# A minibinder along the edge of a universal stress protein

The starting design is a 65-residue minibinder that lays its last strand alongside the last strand of its target, a universal stress protein. Every structure and effect on binding described here is computed, and none has been tested experimentally.

Target sequence: MPPRILVPFDDSEPAHEALEYAFDLFPNGEFVSLTVVDTSTLPFIPNSASEDETQDQLEAVFGDIDHRLDVPETVAAERGVSIETHTRVGTPAQEIIDFAERDPIDHVVMGSRGRSGVKRILLGSVAEVVVRHSPVPVTVVR

Starting binder: MKPFYLDDDGFGPEPSDDVDSIVLHFKNGSSLVIEDPKEIEEYIDDISYINFYYNSDKVFLRIVF

Co-folded model of the target and the binder:
């Protein structure tokens, strides 16, 4: 069976590079894009907020998600590659790890938003947690 | 098998007990096996990617530059 490759995606430049690297690294792979709505970035909604105000804030967050889901499919189509797209709500690192544990994922390819320097290799906070806890091999693209 | 952890400064953590080897792959196509992750800093500008191998001889972590 072809390998199933999980590519976390957040519409950042590193995530784009990771997606393309995954296509190159696994030419016969089955690709799965995962977008995580980070609960720490959800707008504050006070208990006194009206139902309309609450709905407007949630629609803004989830509307942005729909845009992000289109990008992996567009990039894959340009290369003649098919890709499944999924959205989860939660803490990005935890949702990536949970997805890899429950779906038959064989490899994670992800970007890292770390600082680059002459003397340092930095992983972003999400990549660092995923590398520490992933049940499968991880490739981090800088 | 568990991935090893990066330290606070983000430069090559101490390998876990499960890591067998670290292989530097250079831009010119050559490679070097190292034992001490701190050696990565010496070669940082020339590295294309780094493979971290666990006791099963599988690549568990790759960092691509």

Binder residues Phe60, Arg62 and Val64 make backbone hydrogen bonds along the target's Val138, Val140 and Arg142. On one face of this shared sheet, they rest against target Pro137, Thr139, Val141 and Tyr21. On the other, binder Leu61, Ile63 and Phe65 cover target Val131, Val138, Arg142 and Ile121. Beyond the strand, binder Tyr5 leans on target Arg132, and Ile44 in the binder's helix meets target Ile121.

## Phenylalanine 11 to tyrosine, arginine 62 to leucine, phenylalanine 65 to isoleucine

Together, these swaps in the binder are expected to lower affinity sharply. Loop residue Phe11 has no lasting contact, but Arg62 lies against target Thr139 and Phe65 against target Ile121 and Arg142. The variant cannot be placed reliably. Losing those strand side chains may disturb the packing, though no single swap can be blamed.

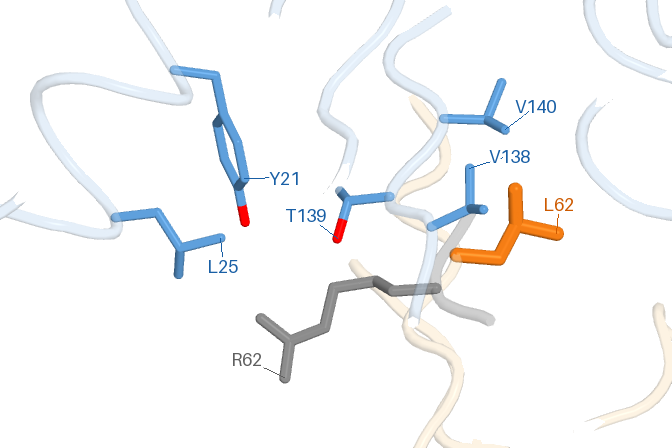
Arginine 62 to leucine, overlaid on the earlier pose near target Val138, Thr139 and Val140, with the old side chain gray, the new one orange and the target blue. Only one of the repeated predictions is pictured each time, with dashes for its possible hydrogen bonds; the text follows the consensus of the predictions, so the two can differ.

## Isoleucine 63 to threonine

With isoleucine 63 changed to threonine, predicted binding is diminished. Binder Ile63 rests against target Arg142, and the variant has no dependable pose. Threonine keeps the branched shape that suits a strand but is smaller and polar, which suggests that nonpolar bulk matters here.

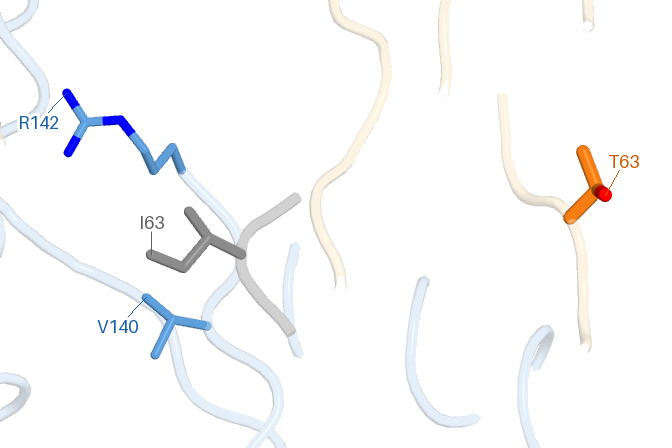
Isoleucine 63 to threonine, overlaid on the earlier pose beside target Val140 and Arg142.

## Proline 3 to isoleucine, phenylalanine 60 to leucine, isoleucine 63 to leucine

As for this combination, the binder ends up binding far worse in the model. Binder Pro3 has no regular partner, while Phe60 contacts target Pro137 and Ile63 contacts target Arg142. The new contacts are uncertain. Position 63 may need isoleucine's shape as well as its hydrophobicity, but the swaps are confounded.

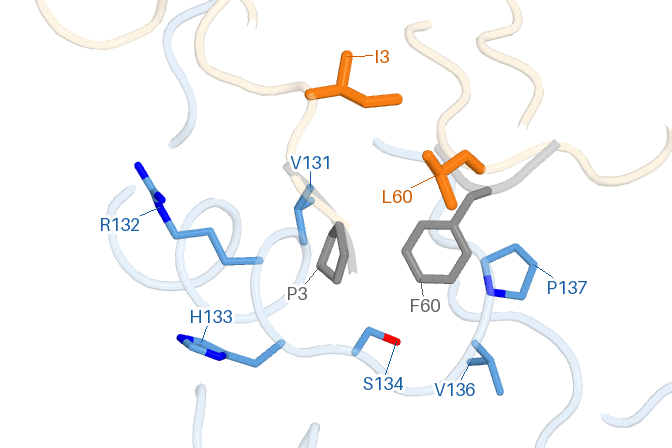
Phenylalanine 60 to leucine and proline 3 to isoleucine, with target Val131, Arg132 and Pro137.

## Aspartate 9 to glutamate, isoleucine 50 to lysine, valine 59 to methionine

This triple variant's predicted affinity decreases greatly, and its placement becomes unreliable. Of the original binder residues, only Val59 grazes the target, at Pro137, so the contacts explain little. A charge replacing the hydrophobic strand residue Ile50 could unsettle the binder's own fold.

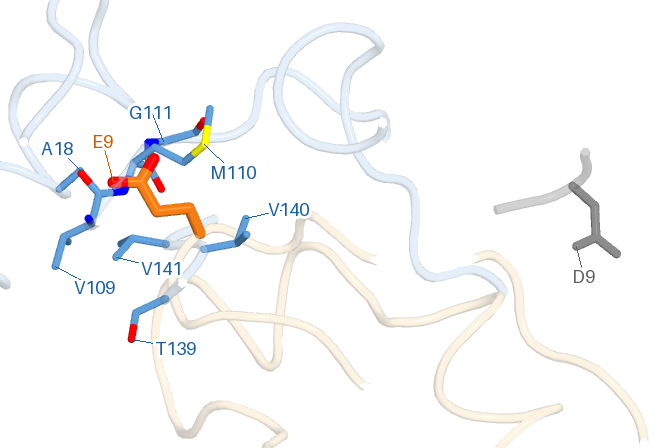
Aspartate 9 to glutamate, overlaid on the earlier pose, with target Val109, Met110 and Val140.

## Glycine 10 to leucine, phenylalanine 60 to tryptophan, phenylalanine 65 to aspartate

Against the working design, still the starting sequence, this variant loses heavily on predicted affinity. No clear pose emerges. Binder Gly10 has no lasting contact, though leucine would restrict its loop. Tryptophan may crowd target Pro137, and aspartate would put a charge beside target Ile121. Any of these could contribute.

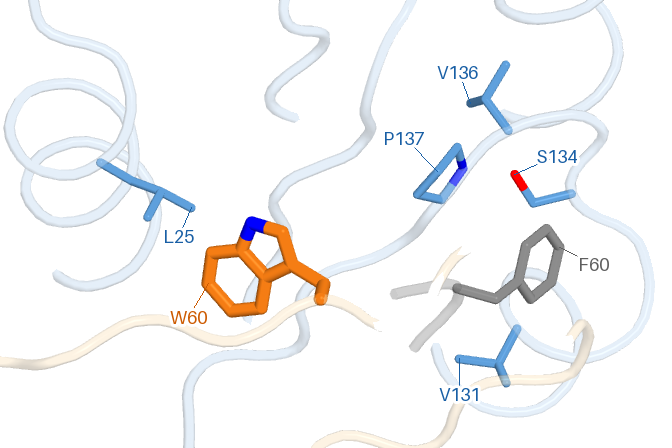
Phenylalanine 60 to tryptophan, overlaid on the earlier pose near target Val136 and Pro137.

## Proline 3 to lysine

Proline 3 to lysine in the binder is expected to leave affinity about intact. Neither residue engages the target steadily. Elsewhere, binder Asp9 gains a salt bridge to target Arg120, and binder Ile44 and Ile63 gain packing with target Lys119 and Leu122, respectively. These extra contacts bring no clear benefit, and the swap is not kept.

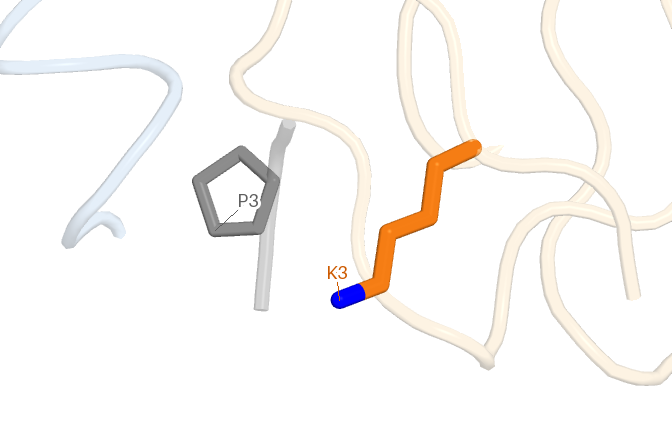
Proline 3 to lysine, with the old binder overlaid on the new pose and no target residue close enough to draw.

## Phenylalanine 4 to arginine, leucine 6 to glutamate, valine 64 to serine

With these three swaps, modelled binding is greatly diminished and the pose is undefined. In the binder's first strand, Phe4 has no regular target partner and Leu6 only brushes target Glu128, which a glutamate might repel. Binder Val64 sits against target Tyr21 and Val141, a hydrophobic patch that serine would probably cover poorly.

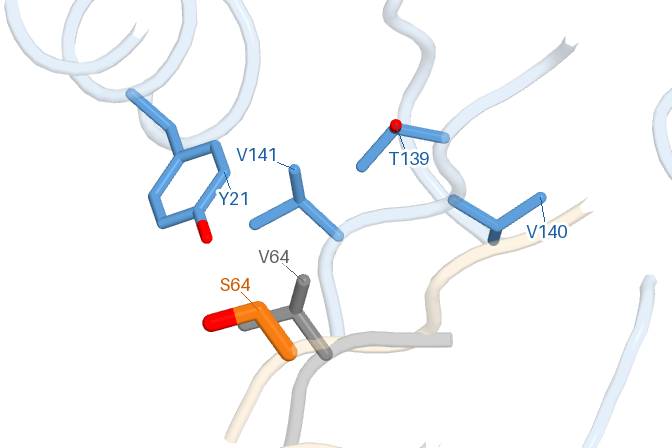
Valine 64 to serine, with target Tyr21, Thr139, Val140 and Val141.

## Aspartate 9 to tryptophan, isoleucine 40 to glutamine, isoleucine 63 to aspartate

Here the binder ends up with far weaker predicted binding and no trustworthy placement. Binder Asp9 has no lasting contact, Ile40 skims target Ile121, and Ile63 meets target Arg142. Aspartate near arginine sounds attractive, but it forms strands poorly and gives up nonpolar surface. That fits the other losses involving position 63 without isolating the cause.

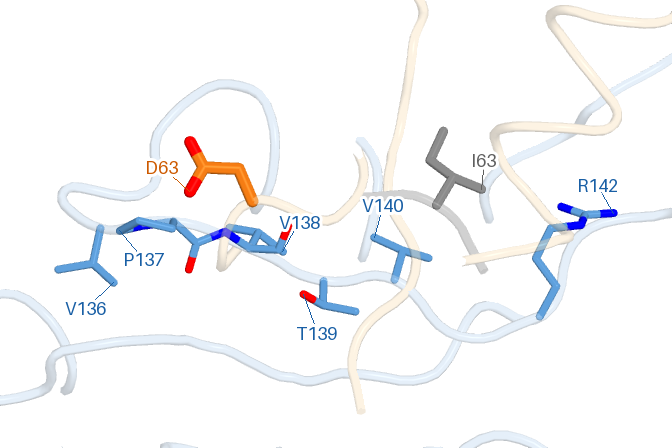
Isoleucine 63 to aspartate, overlaid on the earlier pose, with target Val138, Val140 and Arg142.

## Proline 3 to glutamate, phenylalanine 11 to valine, glutamate 41 to methionine

This variant's computed affinity decreases. Neither the binder's loop residues Pro3 and Phe11 nor its helix residue Glu41 holds a steady target contact beforehand, and the new pose is uncertain. The contacts do not explain the loss.

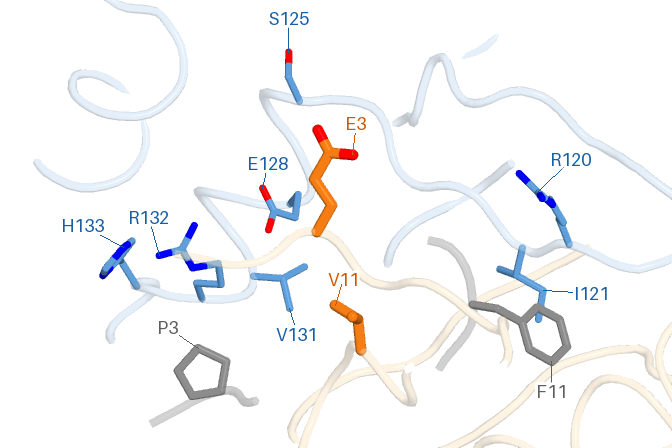
Proline 3 to glutamate and phenylalanine 11 to valine, overlaid on the earlier pose, with target Arg120, Ile121 and Arg132.

## Proline 3 to glycine, valine 59 to leucine, phenylalanine 65 to glutamine

Against the working design, this variant wins on predicted affinity. Binder Gly3 stays unengaged, and Leu59 grazes target Pro137 as valine did. Gln65 trades the aromatic packing for a hydrogen bond to target Arg142. Meanwhile, binder Ile63 picks up target Ile121, and binder Ile44 reaches target Lys119.

An amide is a plausible partner for arginine at the end of the strand, but the gain belongs to the set. All three swaps enter the working design.

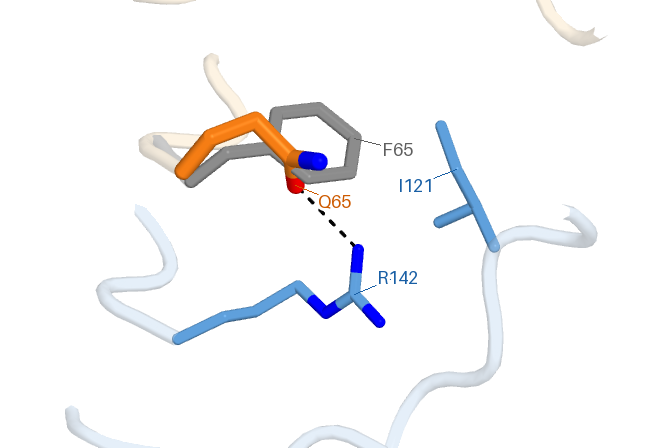
Phenylalanine 65 to glutamine, with target Ile121 and Arg142.

## Leucine 59 to phenylalanine

Leucine 59 to phenylalanine in the binder is expected to lower affinity drastically. Leucine only brushes target Pro137, yet with phenylalanine the complex cannot be modelled confidently. So light a contact hardly explains the loss; perhaps the rigid ring has too little room here.

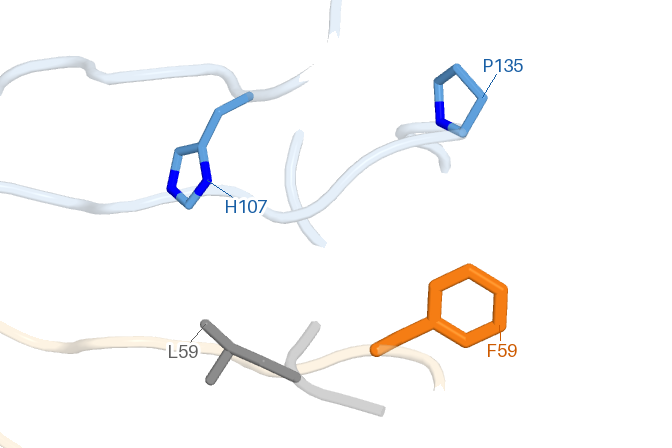
Leucine 59 to phenylalanine, overlaid on the earlier pose near target His107 and Pro135.

## Methionine 1 to proline, proline 13 to leucine, serine 31 to threonine, aspartate 57 to asparagine

With these four swaps, predicted binding is enhanced, and all are carried forward. None of the positions contacts the target steadily before or after, so the effect may be indirect. Replacing binder Pro13 frees a backbone amide in a strand, and threonine generally suits strands better than serine, but neither explanation is tested separately.

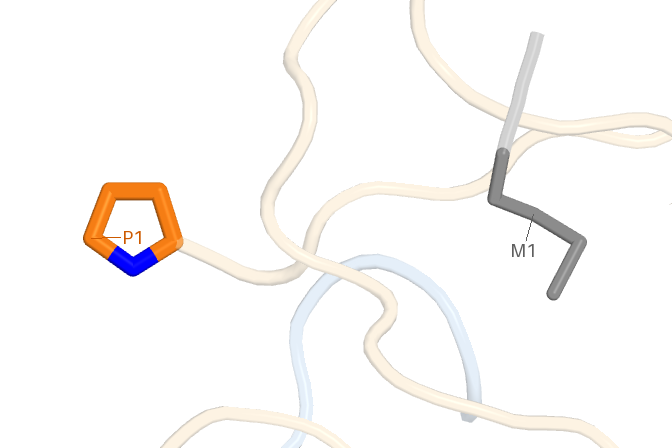
Methionine 1 to proline, with the old binder overlaid on the new pose and no target residue within drawing distance.

## Valine 64 to tryptophan

As for valine 64 to tryptophan, the binder ends up binding far worse in the model, with no settled pose. Valine fits against target Tyr21 and Val141 while its backbone pairs with target Val140 and Arg142. Tryptophan is also hydrophobic, so the likely problem is bulk that forces the strands apart.

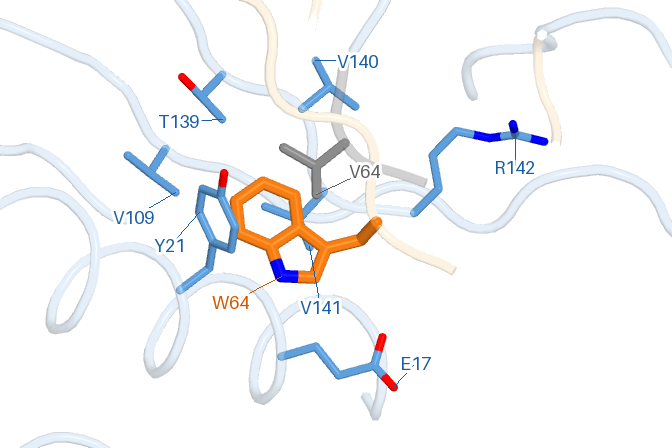
Valine 64 to tryptophan, overlaid on the earlier pose near target Tyr21, Val141 and Arg142.

## Leucine 6 to arginine, aspartate 45 to glutamate, leucine 59 to methionine, leucine 61 to glutamine

This variant's predicted affinity decreases steeply. In the working design, binder Leu6 now lies against target Leu123 and Glu128, and Leu61 against target Val131. Asp45 forms a salt bridge with target Lys119, and Leu59 skims target His107 and Pro137. The new contacts cannot be trusted, but making positions 6 and 61 polar plausibly costs hydrophobic packing.

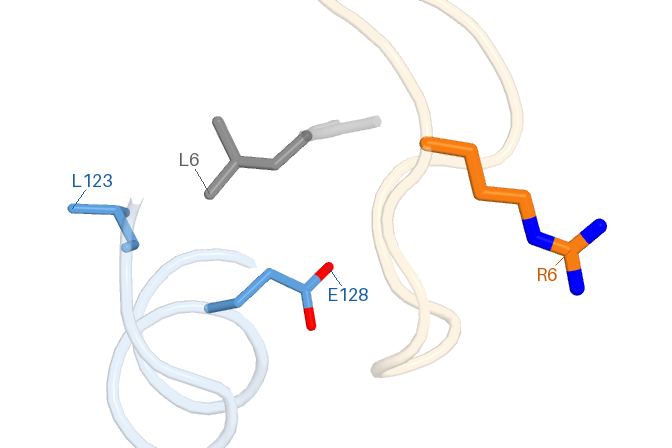
Leucine 6 to arginine, overlaid on the earlier pose beside target Leu123 and Glu128.

## Glycine 10 to tryptophan, phenylalanine 11 to threonine, glutamine 65 to glutamate

Against the working design, this variant loses badly on computed affinity and has no reliable pose. Binder Gly10 and Phe11 lightly touch the target loop around Ile121, where tryptophan may be too large. Glutamate could in principle replace Gln65's hydrogen bond to target Arg142 with a salt bridge, but it does not rescue this combination.

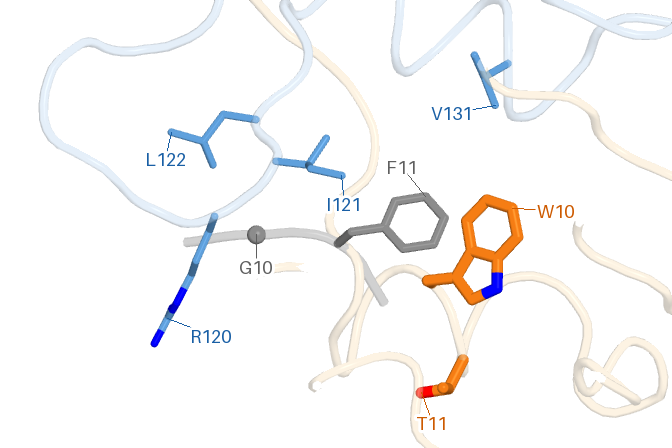
Glycine 10 to tryptophan and phenylalanine 11 to threonine, overlaid on the earlier pose near target Arg120, Ile121 and Leu122.

## Lysine 2 to methionine, glutamate 41 to leucine, phenylalanine 60 to tyrosine

These swaps in the binder are expected to lower affinity. Tyr60 keeps the backbone pairing with target Val138. However, Met2 gives up lysine's hydrogen bond to the backbone of target Ser134 and merely grazes target Val131 and Arg132, while Leu41 loses glutamate's salt bridge to target Arg120.

Binder Phe11 gains packing with target Leu122, but binder Asp9, Ile40 and Ile44 lose contacts with that same loop. A weaker hold on the loop may account for the decline.

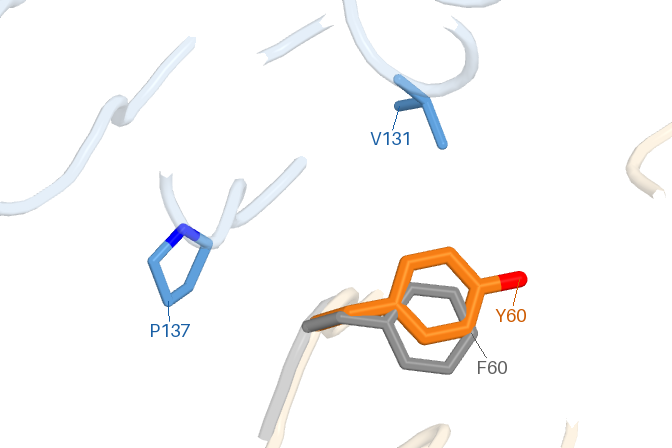
Phenylalanine 60 to tyrosine, with target Val131 and Pro137.

## Phenylalanine 60 to leucine

With phenylalanine 60 changed to leucine alone, predicted binding is greatly enhanced, and the swap is kept. The backbone pairing with target Val138 persists, but the binder shifts. Its Asp7 gains a salt bridge to target Arg120, and its Leu6 trades target Leu123 for Arg132. There are costs: binder Phe4 and Asp9 lose backbone hydrogen bonds to target Arg132 and Arg120, respectively, and binder Lys2 approaches the like charge of target Arg132.

The smaller side chain seems to let the whole binder settle differently. The same swap appeared earlier in a losing combination, so its companions or the earlier background probably caused that loss.

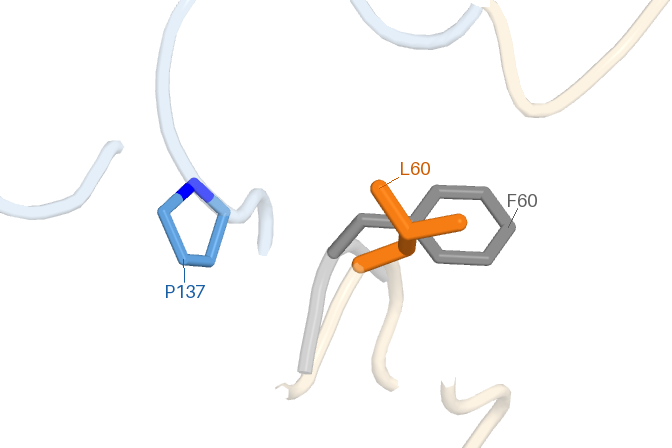
Phenylalanine 60 to leucine, beside target Pro137.

## The resulting design and what the target wants

The best design carries Pro1, Gly3, Leu13, Thr31, Asn57, Leu59, Leu60 and Gln65. It is predicted to bind far better than the start, with a confidently modelled interface.

Final binder: PKGFYLDDDGFGLEPSDDVDSIVLHFKNGSTLVIEDPKEIEEYIDDISYINFYYNSNKLLLRIVQ

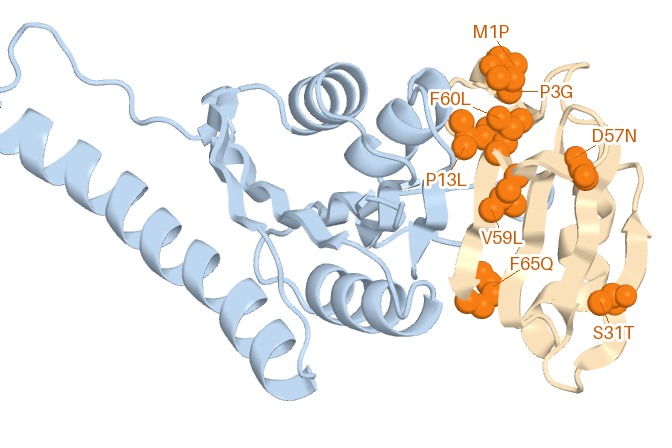
The whole final complex, with the target pale blue, the binder pale orange and side chains that differ from the start as orange spheres.

The predictions favor a binder strand, residues 60 to 64, paired with the target's edge from Val138 to Arg142. Single swaps support medium-sized aliphatic side chains along it: leucine over phenylalanine at 59 and 60, isoleucine over threonine at 63, and valine over tryptophan at 64. Evidence for a hydrophobic Leu61, a long Arg62 and a hydrogen-bonding Gln65 comes only from contacts and grouped swaps.

Beyond the strand, the favored model sets binder Asp7 and Asp9 against target Arg120. Binder Phe4, Leu6, Leu13 and Phe52 supply nonpolar surface for the target region from Ile121 to Arg132. Leu13, unengaged when introduced, now packs broadly there and pairs its backbone with target Ile121.

The predictions argue against large rings at binder positions 59, 60 and 64, against a small polar residue at 63 and, less certainly, against polar residues at 6, 61 and 64 or removing acidic partners for the target's basic loop.